Designing an antibody against a DUF1830 protein

A leucine on a strand of the target sits amid aromatic side chains from both antibody chains. The target is a DUF1830 domain-containing protein from Cyanophyceae, and the binder is an antibody Fv.

Target sequence: MGCNLQFKTGQIVSLECGDACLYAEVIQVVESRQICWARPLMLAVLESGKDAFDRAWEDGTLYDLREGADLLWPLNLFQAAVDVEVISLLTQLQSLDAKKKDAAMASRQLRDFVDRVWEAHPNAFK

Starting design: VH: QVQLVQSGAEVKKPGASVKVSCKAFGYTFTKSYMHWVRQAPGQGLEWVGWIIPAFDFPRYAQKFQGRVTMTRDTSISTAYMELSRLRSDDTAVYYCARSFLLINSELDSWGQGTMVTVSS VL: DIQMTQSPSSVSASVGDRVTIACQASQYVGNRLNWYQQRPGKAPQLLIYAVFDLHSGVPSRFSGSGSGTDFTLTINSLQPEDFATYYCQQSSGFLSTFGGGTKLEIK

In silico complex, binder last:
Amino acid sequence: MGCNLQFKTGQIVSLECGDACLYAEVIQVVESRQICWARPLMLAVLESGKDAFDRAWEDGTLYDLREGADLLWPLNLFQAAVDVEVISLLTQLQSLDAKKKDAAMASRQLRDFVDRVWEAHPNAFK
Amino acid sequence: QVQLVQSGAEVKKPGASVKVSCKAFGYTFTKSYMHWVRQAPGQGLEWVGWIIPAFDFPRYAQKFQGRVTMTRDTSISTAYMELSRLRSDDTAVYYCARSFLLINSELDSWGQGTMVTVSS
Amino acid sequence: DIQMTQSPSSVSASVGDRVTIACQASQYVGNRLNWYQQRPGKAPQLLIYAVFDLHSGVPSRFSGSGSGTDFTLTINSLQPEDFATYYCQQSSGFLSTFGGGTKLEIK
């Protein structure tokens, strides 16, 4: 198992679960508990088998999470976002800035995602 | 049906400590965060701190740093708050309340409260 | 800690009135703001979360608005059961704070 779970403040991380991928900014790592305070940026919900950044966006939906709740979750749920993903994320956040926000829908989508992660990773939250 | 049941009222002298318990029913105890909130007679709500039962990870309001300890026993789905070096202005109802698996989440279920009276 | 300022501290109103309660954060909190209702002698109850979302069972006469640092709870067509104390709450970072409360009294 590759042991590259050290994240820095400001680093962009991702968490994939099913047909959804969460992108977040690391605010703080709590080393003593191996947990990460992460601030969500965007949730990409895609139809089966597609990556949010594969230009199959017509089959998926983006939710702006920047104004909502944060996560304090195990480090090993997250992966470092690579440079190509970060560039694409920043472009898509700029596109979301130009659109009218539905904060209630974004909040519901984040909560649905949290439930899915909890169900997929029962040992992470023992 | 979610329920939080707290320990009974306590009367303490200044300088003593008090430990309040909060037993959770009707949900998976580690699937949530547990907060403690107090309310002095005739006053507003004051957040004391929280603990993440899954990780045994507490955080406290600055006012209570060094005097409060929050713990839990996951085997009996119970959270605890211990407040030391009690003063008369610690007289309050102490509530436990839970939130979802998010730091900035709402307190969707509350215990009945535990009255702690500190009198000389 | 982020300080939350509620205004007014109390308000007198009649059944059927529209009431507006303000809450202001000392720092930007985004949409990380909740509202609670507390009836005399009872534990607080969640009313609104994430600025806008009504908790299950809360009547549609309650609404929330605002963002960032300035937030408002509005009660349209006040009912007898709405006479209570209302609190806003922010949760930013590891810490949370409540506003001072607004007591809504019958006129």
């Amino acid at each position: 198992m590759g042991c590259n779970l050290q994240f820095k403040t400001g680093q962009i991380v991702s968490l994939e679960c099913g047909d959804a991928c969460l992108y977040a900014e690391v605010i703080q790592v709590v080393e003593s508990r191996q947990i990460c305070w992460a601030r969500p940026l965007m949730l990409a919900v895609l139809e089966s088998g597609k990556d949010a950044f594969d230009r199959a966006w017509e089959d998926g939906t983006l939710y702006d999470l920047r104004e909502g709740a944060d996560l304090l979750w195990p480090l090993n749920l997250f992966q470092a976002a690579v440079d190509v993903e970060v560039i694409s994320l920043l472009t898509q956040l700029q596109s979301l800035d130009a659109k009218k926000k539905d904060a209630a829908m974004a909040s519901r989508q984040l909560r649905d995602f949290v439930d899915r992660v909890w169900e997929a990773h029962p040992n992470a939250f023992k | 049906q979610v329920q939080l049941v707290q320990s009974g009222a306590e009367v303490k002298k200044p300088g003593a400590s008090v430990k309040v318990s909060c037993k959770a029913f009707g949900y998976t105890f580690t699937k949530s965060y547990m907060h403690w909130v107090r309310q002095a007679p005739g006053q507003g709500l004051e957040w004391v701190g929280w603990i993440i039962p899954a990780f045994d990870f507490p955080r406290y309001a600055q006012k209570f740093q060094g005097r409060v300890t929050m713990t839990r026993d996951t085997s009996i789905s119970t959270a605890y708050m211990e407040l030391s070096r009690l003063r008369s202005d610690d007289t309050a109802v102490y509530y436990c309340a839970r939130s979802f698996l998010l730091i900035n989440s709402e307190l969707d279920s509350w215990g009945q409260g535990t009255m702690v009276t500190v009198s000389s | 800690d982020i300080q939350m300022t509620q205004s007014p501290s109390s308000v007198s109103a009649s059944v059927g009135d529209r009431v507006t309660i303000a809450c202001q954060a000392s720092q930007y909190v985004g949409n990380r703001l909740n509202w609670y209702q507390q009836r005399p002698g009872k534990a607080p109850q969640l009313l609104i979360y994430a600025v806008f979302d009504l908790h299950s069972g809360v009547p549609s006469r309650f609404s929330g608005s605002g963002s960032g640092t300035d937030f408002t709870l509005t009660i349209n067509s006040l009912q007898p059961e709405d006479f209570a104390t209302y609190y806003c709450q922010q949760s930013s970072g590891f810490l949370s704070t409540f506003g001072g409360g607004t007591k809504l009294e019958i006129k």

Binder residues are marked heavy or light, and unmarked residues belong to the target. Numbering runs sequentially along each chain, not by an antibody scheme. All structures and binding changes here come from computer predictions, not measurements.

Problem. The first mutant carries heavy K31I and heavy L102M. In CDR-H1, heavy K31 forms a salt bridge with D115 and rests on W118, while heavy L102 in CDR-H3 meets A69 and R111. What happens?

Solution. The mutant outperforms the start in silico, and both swaps are kept. Isoleucine retains W118, methionine adds L110 and V114, and heavy N104 gains a hydrogen bond to D70. Nonpolar packing may repay the lost salt bridge, though either swap could be responsible.

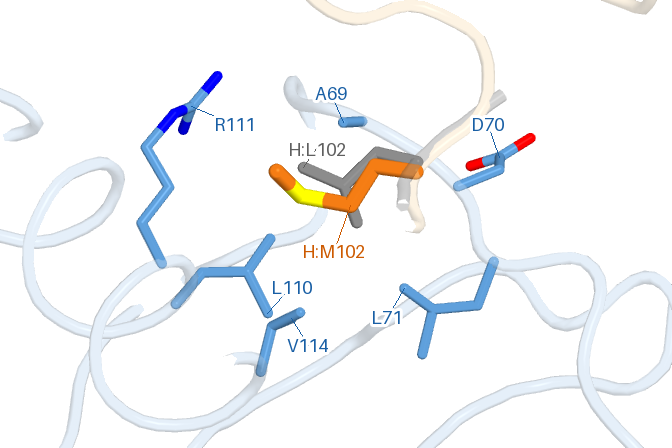
Heavy L102M, with the old side chain gray, the new one orange, and target residues including L110 and V114 blue. These views use one predicted model apiece and draw its polar contacts as dashes; only those that persist from model to model count as bonds in the text.

Problem. Heavy I52 in CDR-H2 touches L72, and light L54 in CDR-L2 has no lasting contact. What do heavy I52V and light L54E do?

Solution. They are predicted to be neutral and are not kept. Valine only grazes L72, but heavy Y33 now packs there, perhaps compensating. The glutamate stays clear of the target.

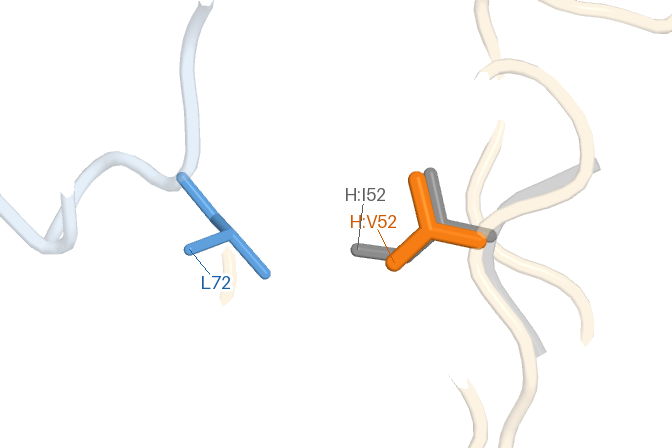
Heavy I52V beside L72.

Problem. In CDR-H3, heavy L101 contacts V114, W118 and F125, and heavy I103 contacts W37, D70 and L72. Their backbones hydrogen-bond to W73 and D70, respectively. How do heavy L101E and heavy I103V fare?

Solution. The calculation strongly disfavors them and finds no reliable binding arrangement. Burying a charge among nonpolar residues is the likely cost, although the shorter valine may contribute.

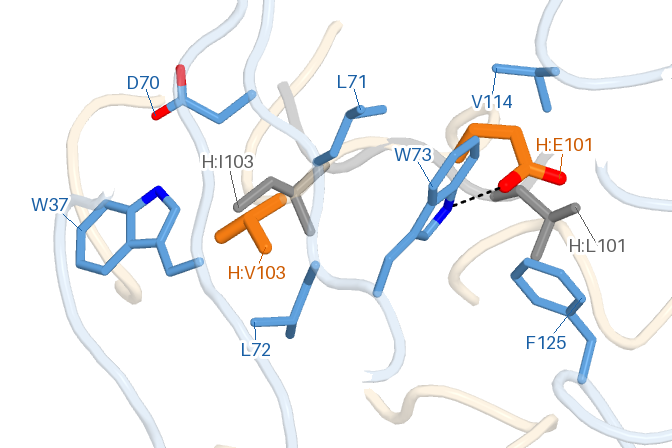
Heavy L101E and heavy I103V with W37, L72, V114 and F125.

Problem. Heavy F55 in CDR-H2 lies against I35 and P74, its backbone bonded to R33. Light D53 in CDR-L2 pairs with R108. What about heavy F55M with light D53E?

Solution. This mutant badly underperforms in silico. The salt bridge survives and methionine reaches I35, W73 and P74, but the R33 bond disappears, as does the bond from heavy N104 to D70. The flat ring may help position its loop.

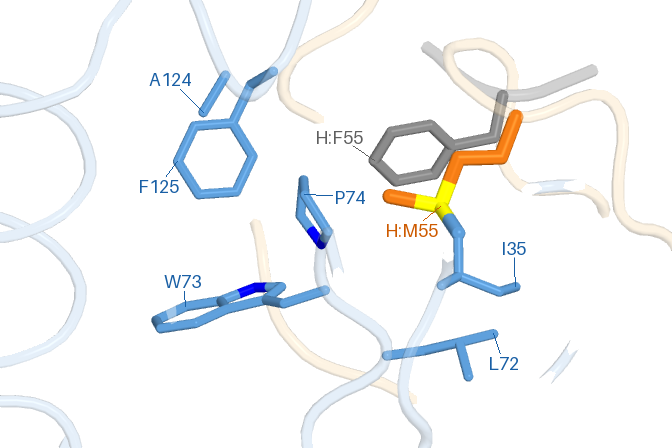
Heavy F55M near I35, W73 and P74.

Problem. Heavy F57 in CDR-H2 covers V30 and L72, and heavy M102 touches A69, L110, R111 and V114. What follows from heavy F57E and heavy M102L?

Solution. The pair is predicted to be highly deleterious. The antibody shifts, glutamate merely brushes Q28, and leucine lacks the L110 contact. Replacing a ring with a charge on a nonpolar patch is the likelier cause.

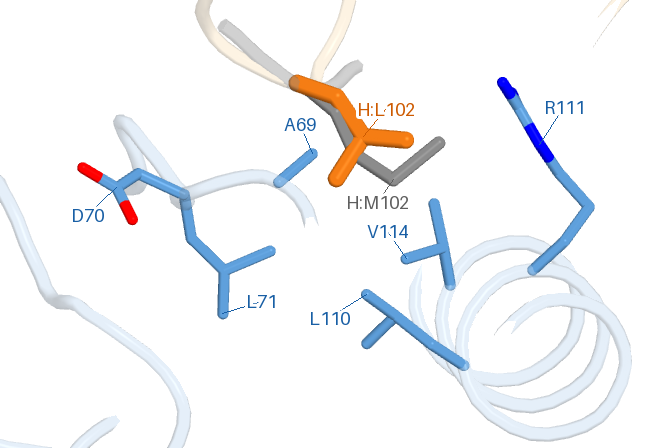
Heavy M102L with A69, L110, R111 and V114.

Problem. Light D53 has its salt bridge to R108, and light F94 in CDR-L3 leans on W37 and L72. How do light D53S and light F94G compare?

Solution. The calculation favors them, and both join the best design so far. Serine hardly reaches A104 and glycine hardly reaches W37, so the contacts do not explain the gain.

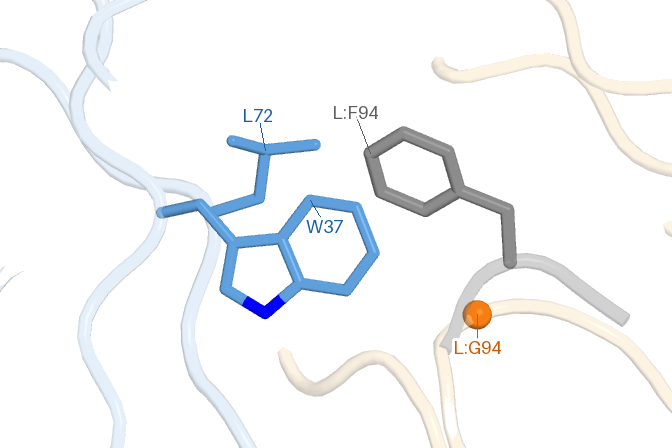
Light F94G beside W37 and L72.

Problem. Heavy A54 in CDR-H2 touches F125, and heavy F100 in CDR-H3 touches V114 and D115. What would you expect of heavy A54V with heavy F100L?

Solution. They underperform by a wide margin in silico. Valine adds K126, but heavy T30 loses it, and leucine only skims R111. Crowding by valine or loss of the ring against the helix could be to blame.

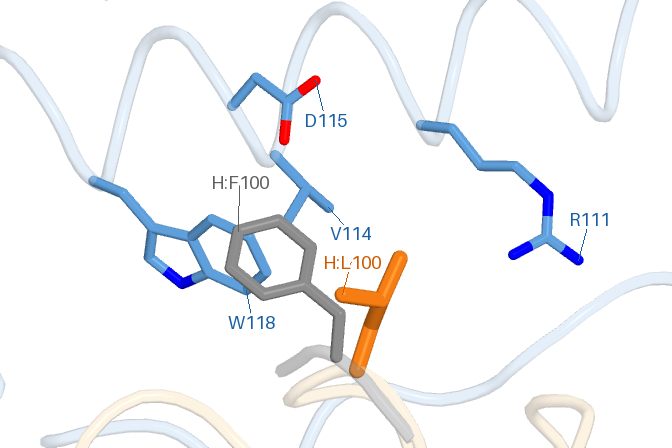
Heavy F100L with R111, V114, D115 and W118.

Problem. Heavy I103 sits against W37, D70 and L72, while light A50 in CDR-L2 just reaches S107. What comes of heavy I103R and light A50Y?

Solution. The swaps are predicted to be severely deleterious, and the antibody cannot be placed with confidence. Either larger side chain may lack room, and arginine would bring charge to a largely nonpolar spot.

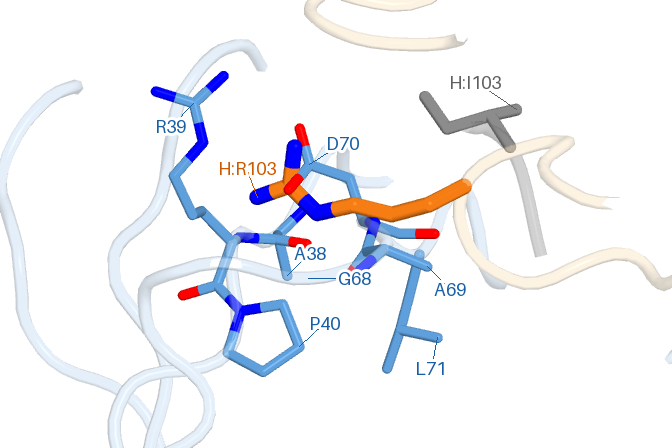
Heavy I103R, laid onto the earlier design's pose, near R39, D70 and L71.

Problem. Heavy T30 in CDR-H1 hydrogen-bonds to the F125 backbone and touches K126. Light V29 in CDR-L1 grazes E67. Where do heavy T30F and light V29H lead?

Solution. The calculation heavily disfavors them. The binder moves, phenylalanine lands on R33 and I35, and histidine finds no stable partner. Losing the threonine hydroxyl may release an anchor at the target's C-terminus.

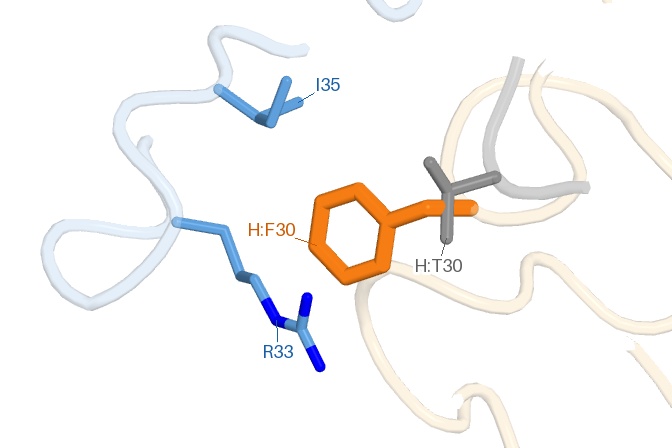
Heavy T30F near R33 and I35, with the old binder laid onto the new pose.

Problem. Besides packing against W37 and L72, heavy I103 pairs backbones with D70. Light S53 brushes A104. How about heavy I103Y and light S53V?

Solution. In silico, the mutant falls far below the best design so far. Valine settles on A104, while tyrosine turns to A69, L71 and R111, giving up the D70 bond. The ring probably cannot fit where isoleucine does.

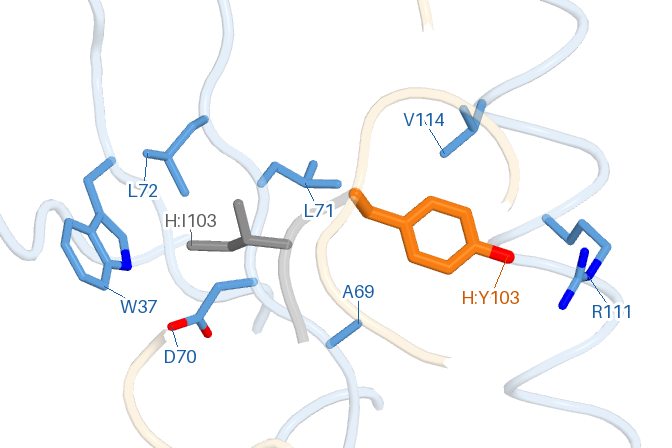
Heavy I103Y among W37, A69, D70, L71 and R111.

Problem. Heavy F57 spans V30, R33, I35 and L72. Light R32 in CDR-L1 bonds to the R66 and G68 backbones, close to the like charge of R39. Do heavy F57L and light R32L help or hurt?

Solution. They are strongly disfavored by the calculation. Heavy L57 misses V30, and light L32 meets G68 and A69 without hydrogen bonds. These losses apparently outweigh any relief from repulsion.

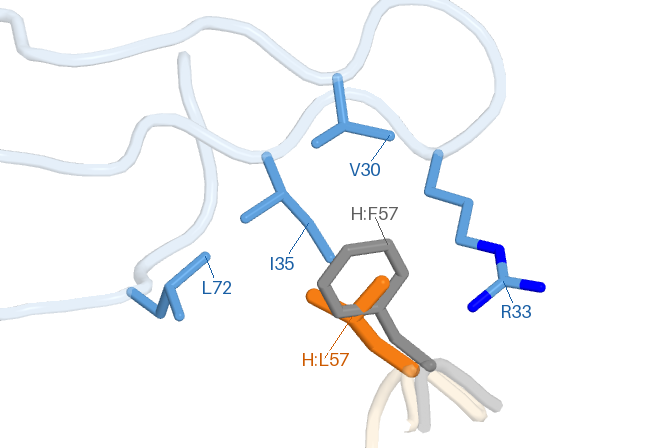
Heavy F57L with V30, R33, I35 and L72.

Problem. Heavy I31 rests on W118, and heavy M102 on A69, L110, R111 and V114. What is the effect of heavy I31V and heavy M102E?

Solution. It is predicted to be very deleterious, and no trustworthy complex emerges. Despite nearby R111, glutamate probably suits this mostly nonpolar niche poorly, though valine's share is unknown.

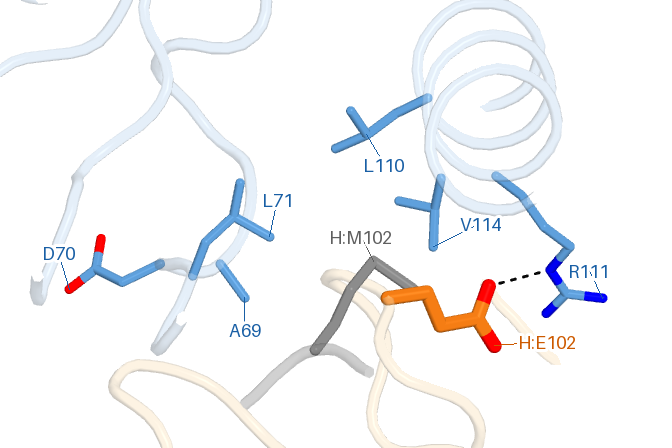
Heavy M102E near A69, L110, R111 and V114.

Problem. With heavy I31 on W118 and heavy I52 on L72, what do heavy I31K and heavy I52L bring?

Solution. The mutant underperforms in silico. Lysine regains the D115 salt bridge and leucine retains L72, but heavy Y33 loses its bond to the L72 backbone. Altered packing there may cost more than the bridge returns.

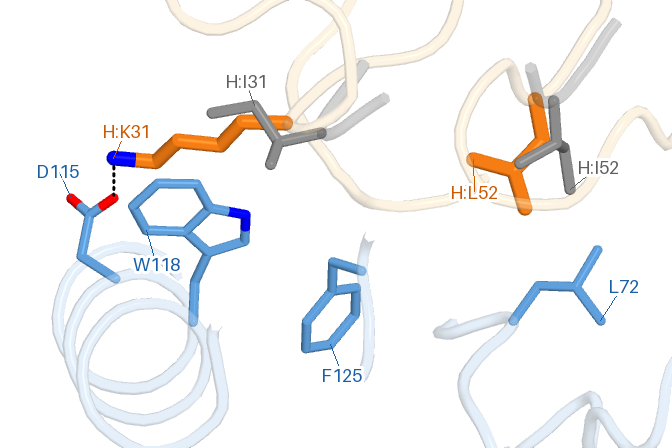
Heavy I31K and heavy I52L with L72, D115, W118 and F125.

Problem. Heavy T28 in CDR-H1 skims W118, and heavy A54 sits against F125. How does the interface respond to heavy T28N and heavy A54D?

Solution. The calculation sharply disfavors the pair. Asparagine makes no lasting contact, and aspartate forms a salt bridge with R33 in a shifted complex where heavy F55 loses its R33 bond and P74. The new charge may pull the loop out of place.

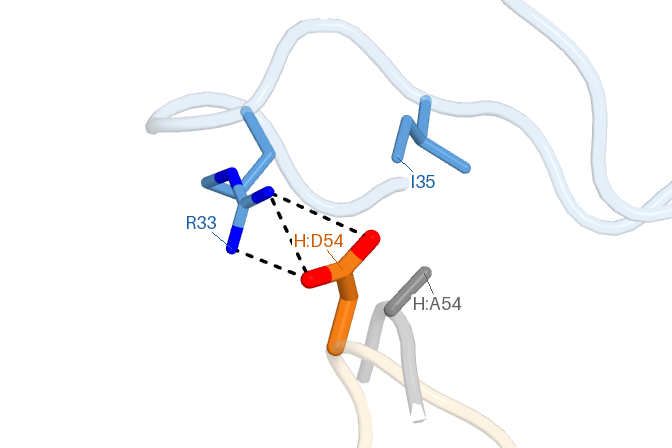
Heavy A54D near R33 and I35, with the old binder laid onto the new pose.

Problem. Heavy M102 touches A69, L110, R111 and V114, while light N31 in CDR-L1 lies against E67 and pairs backbones with it. What of heavy M102L and light N31R?

Solution. They are predicted to be beneficial, and both are kept. Leucine gives up L110. Arginine preserves the E67 backbone bond, adds one to the R66 backbone and reaches A103. Heavy S105 now bonds to R111, and light S53 to the A104 backbone. This wider polar network plausibly explains the gain.

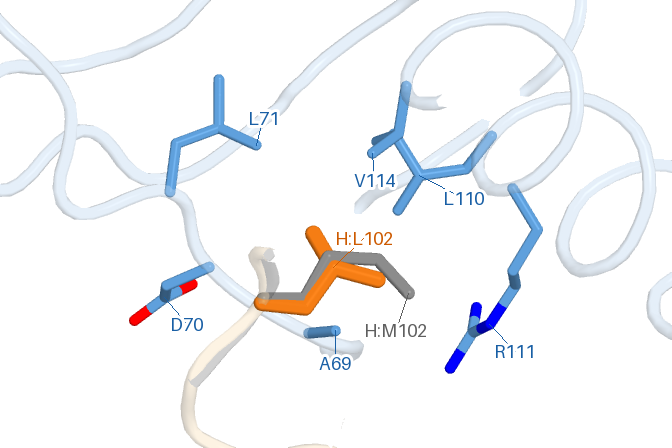
Heavy M102L beside A69, L110, R111 and V114.

Problem. In CDR-L1, light Y28 hydrogen-bonds to E67, and light R32 to the G68 backbone. How do light Y28F and light R32K turn out?

Solution. They underperform the best design so far in silico. Phenylalanine touches E67 without bonding, lysine bonds to the E67 backbone instead of G68, and heavy S105 loses its R111 bond. The hydroxyl, the guanidinium or both probably support the network.

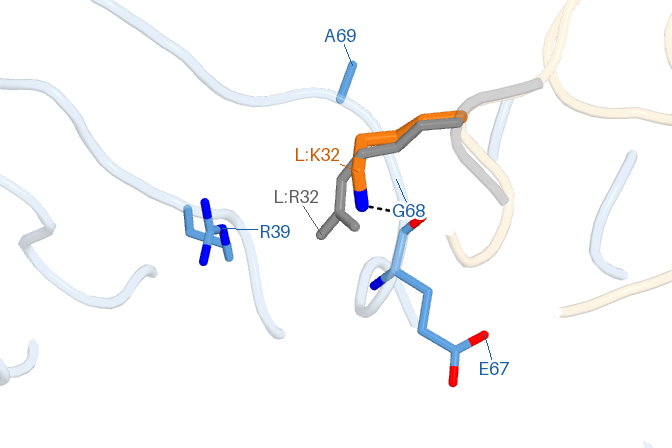
Light R32K with R39, E67, G68 and A69.

The best design overall carries heavy K31I, light N31R, light D53S and light F94G, with heavy L102 restored. It far outperforms the start in silico, and its interface is confidently predicted.

Final design: VH: QVQLVQSGAEVKKPGASVKVSCKAFGYTFTISYMHWVRQAPGQGLEWVGWIIPAFDFPRYAQKFQGRVTMTRDTSISTAYMELSRLRSDDTAVYYCARSFLLINSELDSWGQGTMVTVSS VL: DIQMTQSPSSVSASVGDRVTIACQASQYVGRRLNWYQQRPGKAPQLLIYAVFSLHSGVPSRFSGSGSGTDFTLTINSLQPEDFATYYCQQSSGGLSTFGGGTKLEIK

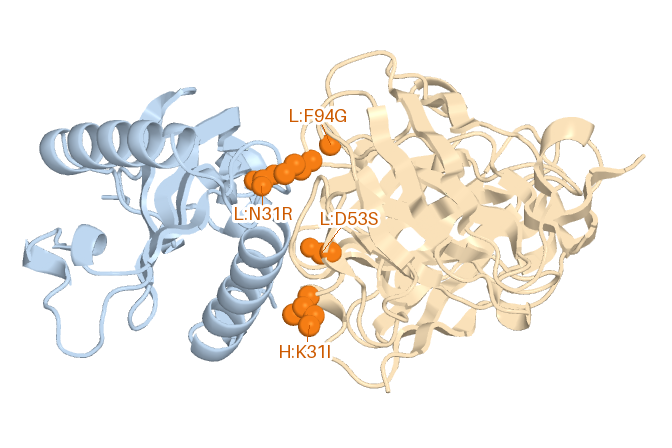
The final complex, with the target pale blue, the binder pale orange and side chains that differ from the start as orange spheres.

What does this target want? Because the swaps come in pairs, lessons about single positions are inferences. The predictions favor a nonpolar CDR-H3, with heavy F100 and heavy L101 against the helix around V114, leucine or methionine at heavy 102, and heavy I103 beside W37 and L72. Around this core they favor rings at heavy 55 and heavy 57, isoleucine at heavy 31 against W118, a small heavy A54 and the hydroxyl of heavy T30.

On the light chain, they favor hydrogen-bond donors facing R66 through G68, namely light Y28, light R31 and light R32, and they accept small residues at light 53 and light 94. They disfavor acidic side chains on the nonpolar patches, extra bulk at heavy 103, and salt bridges gained at the expense of backbone hydrogen bonds.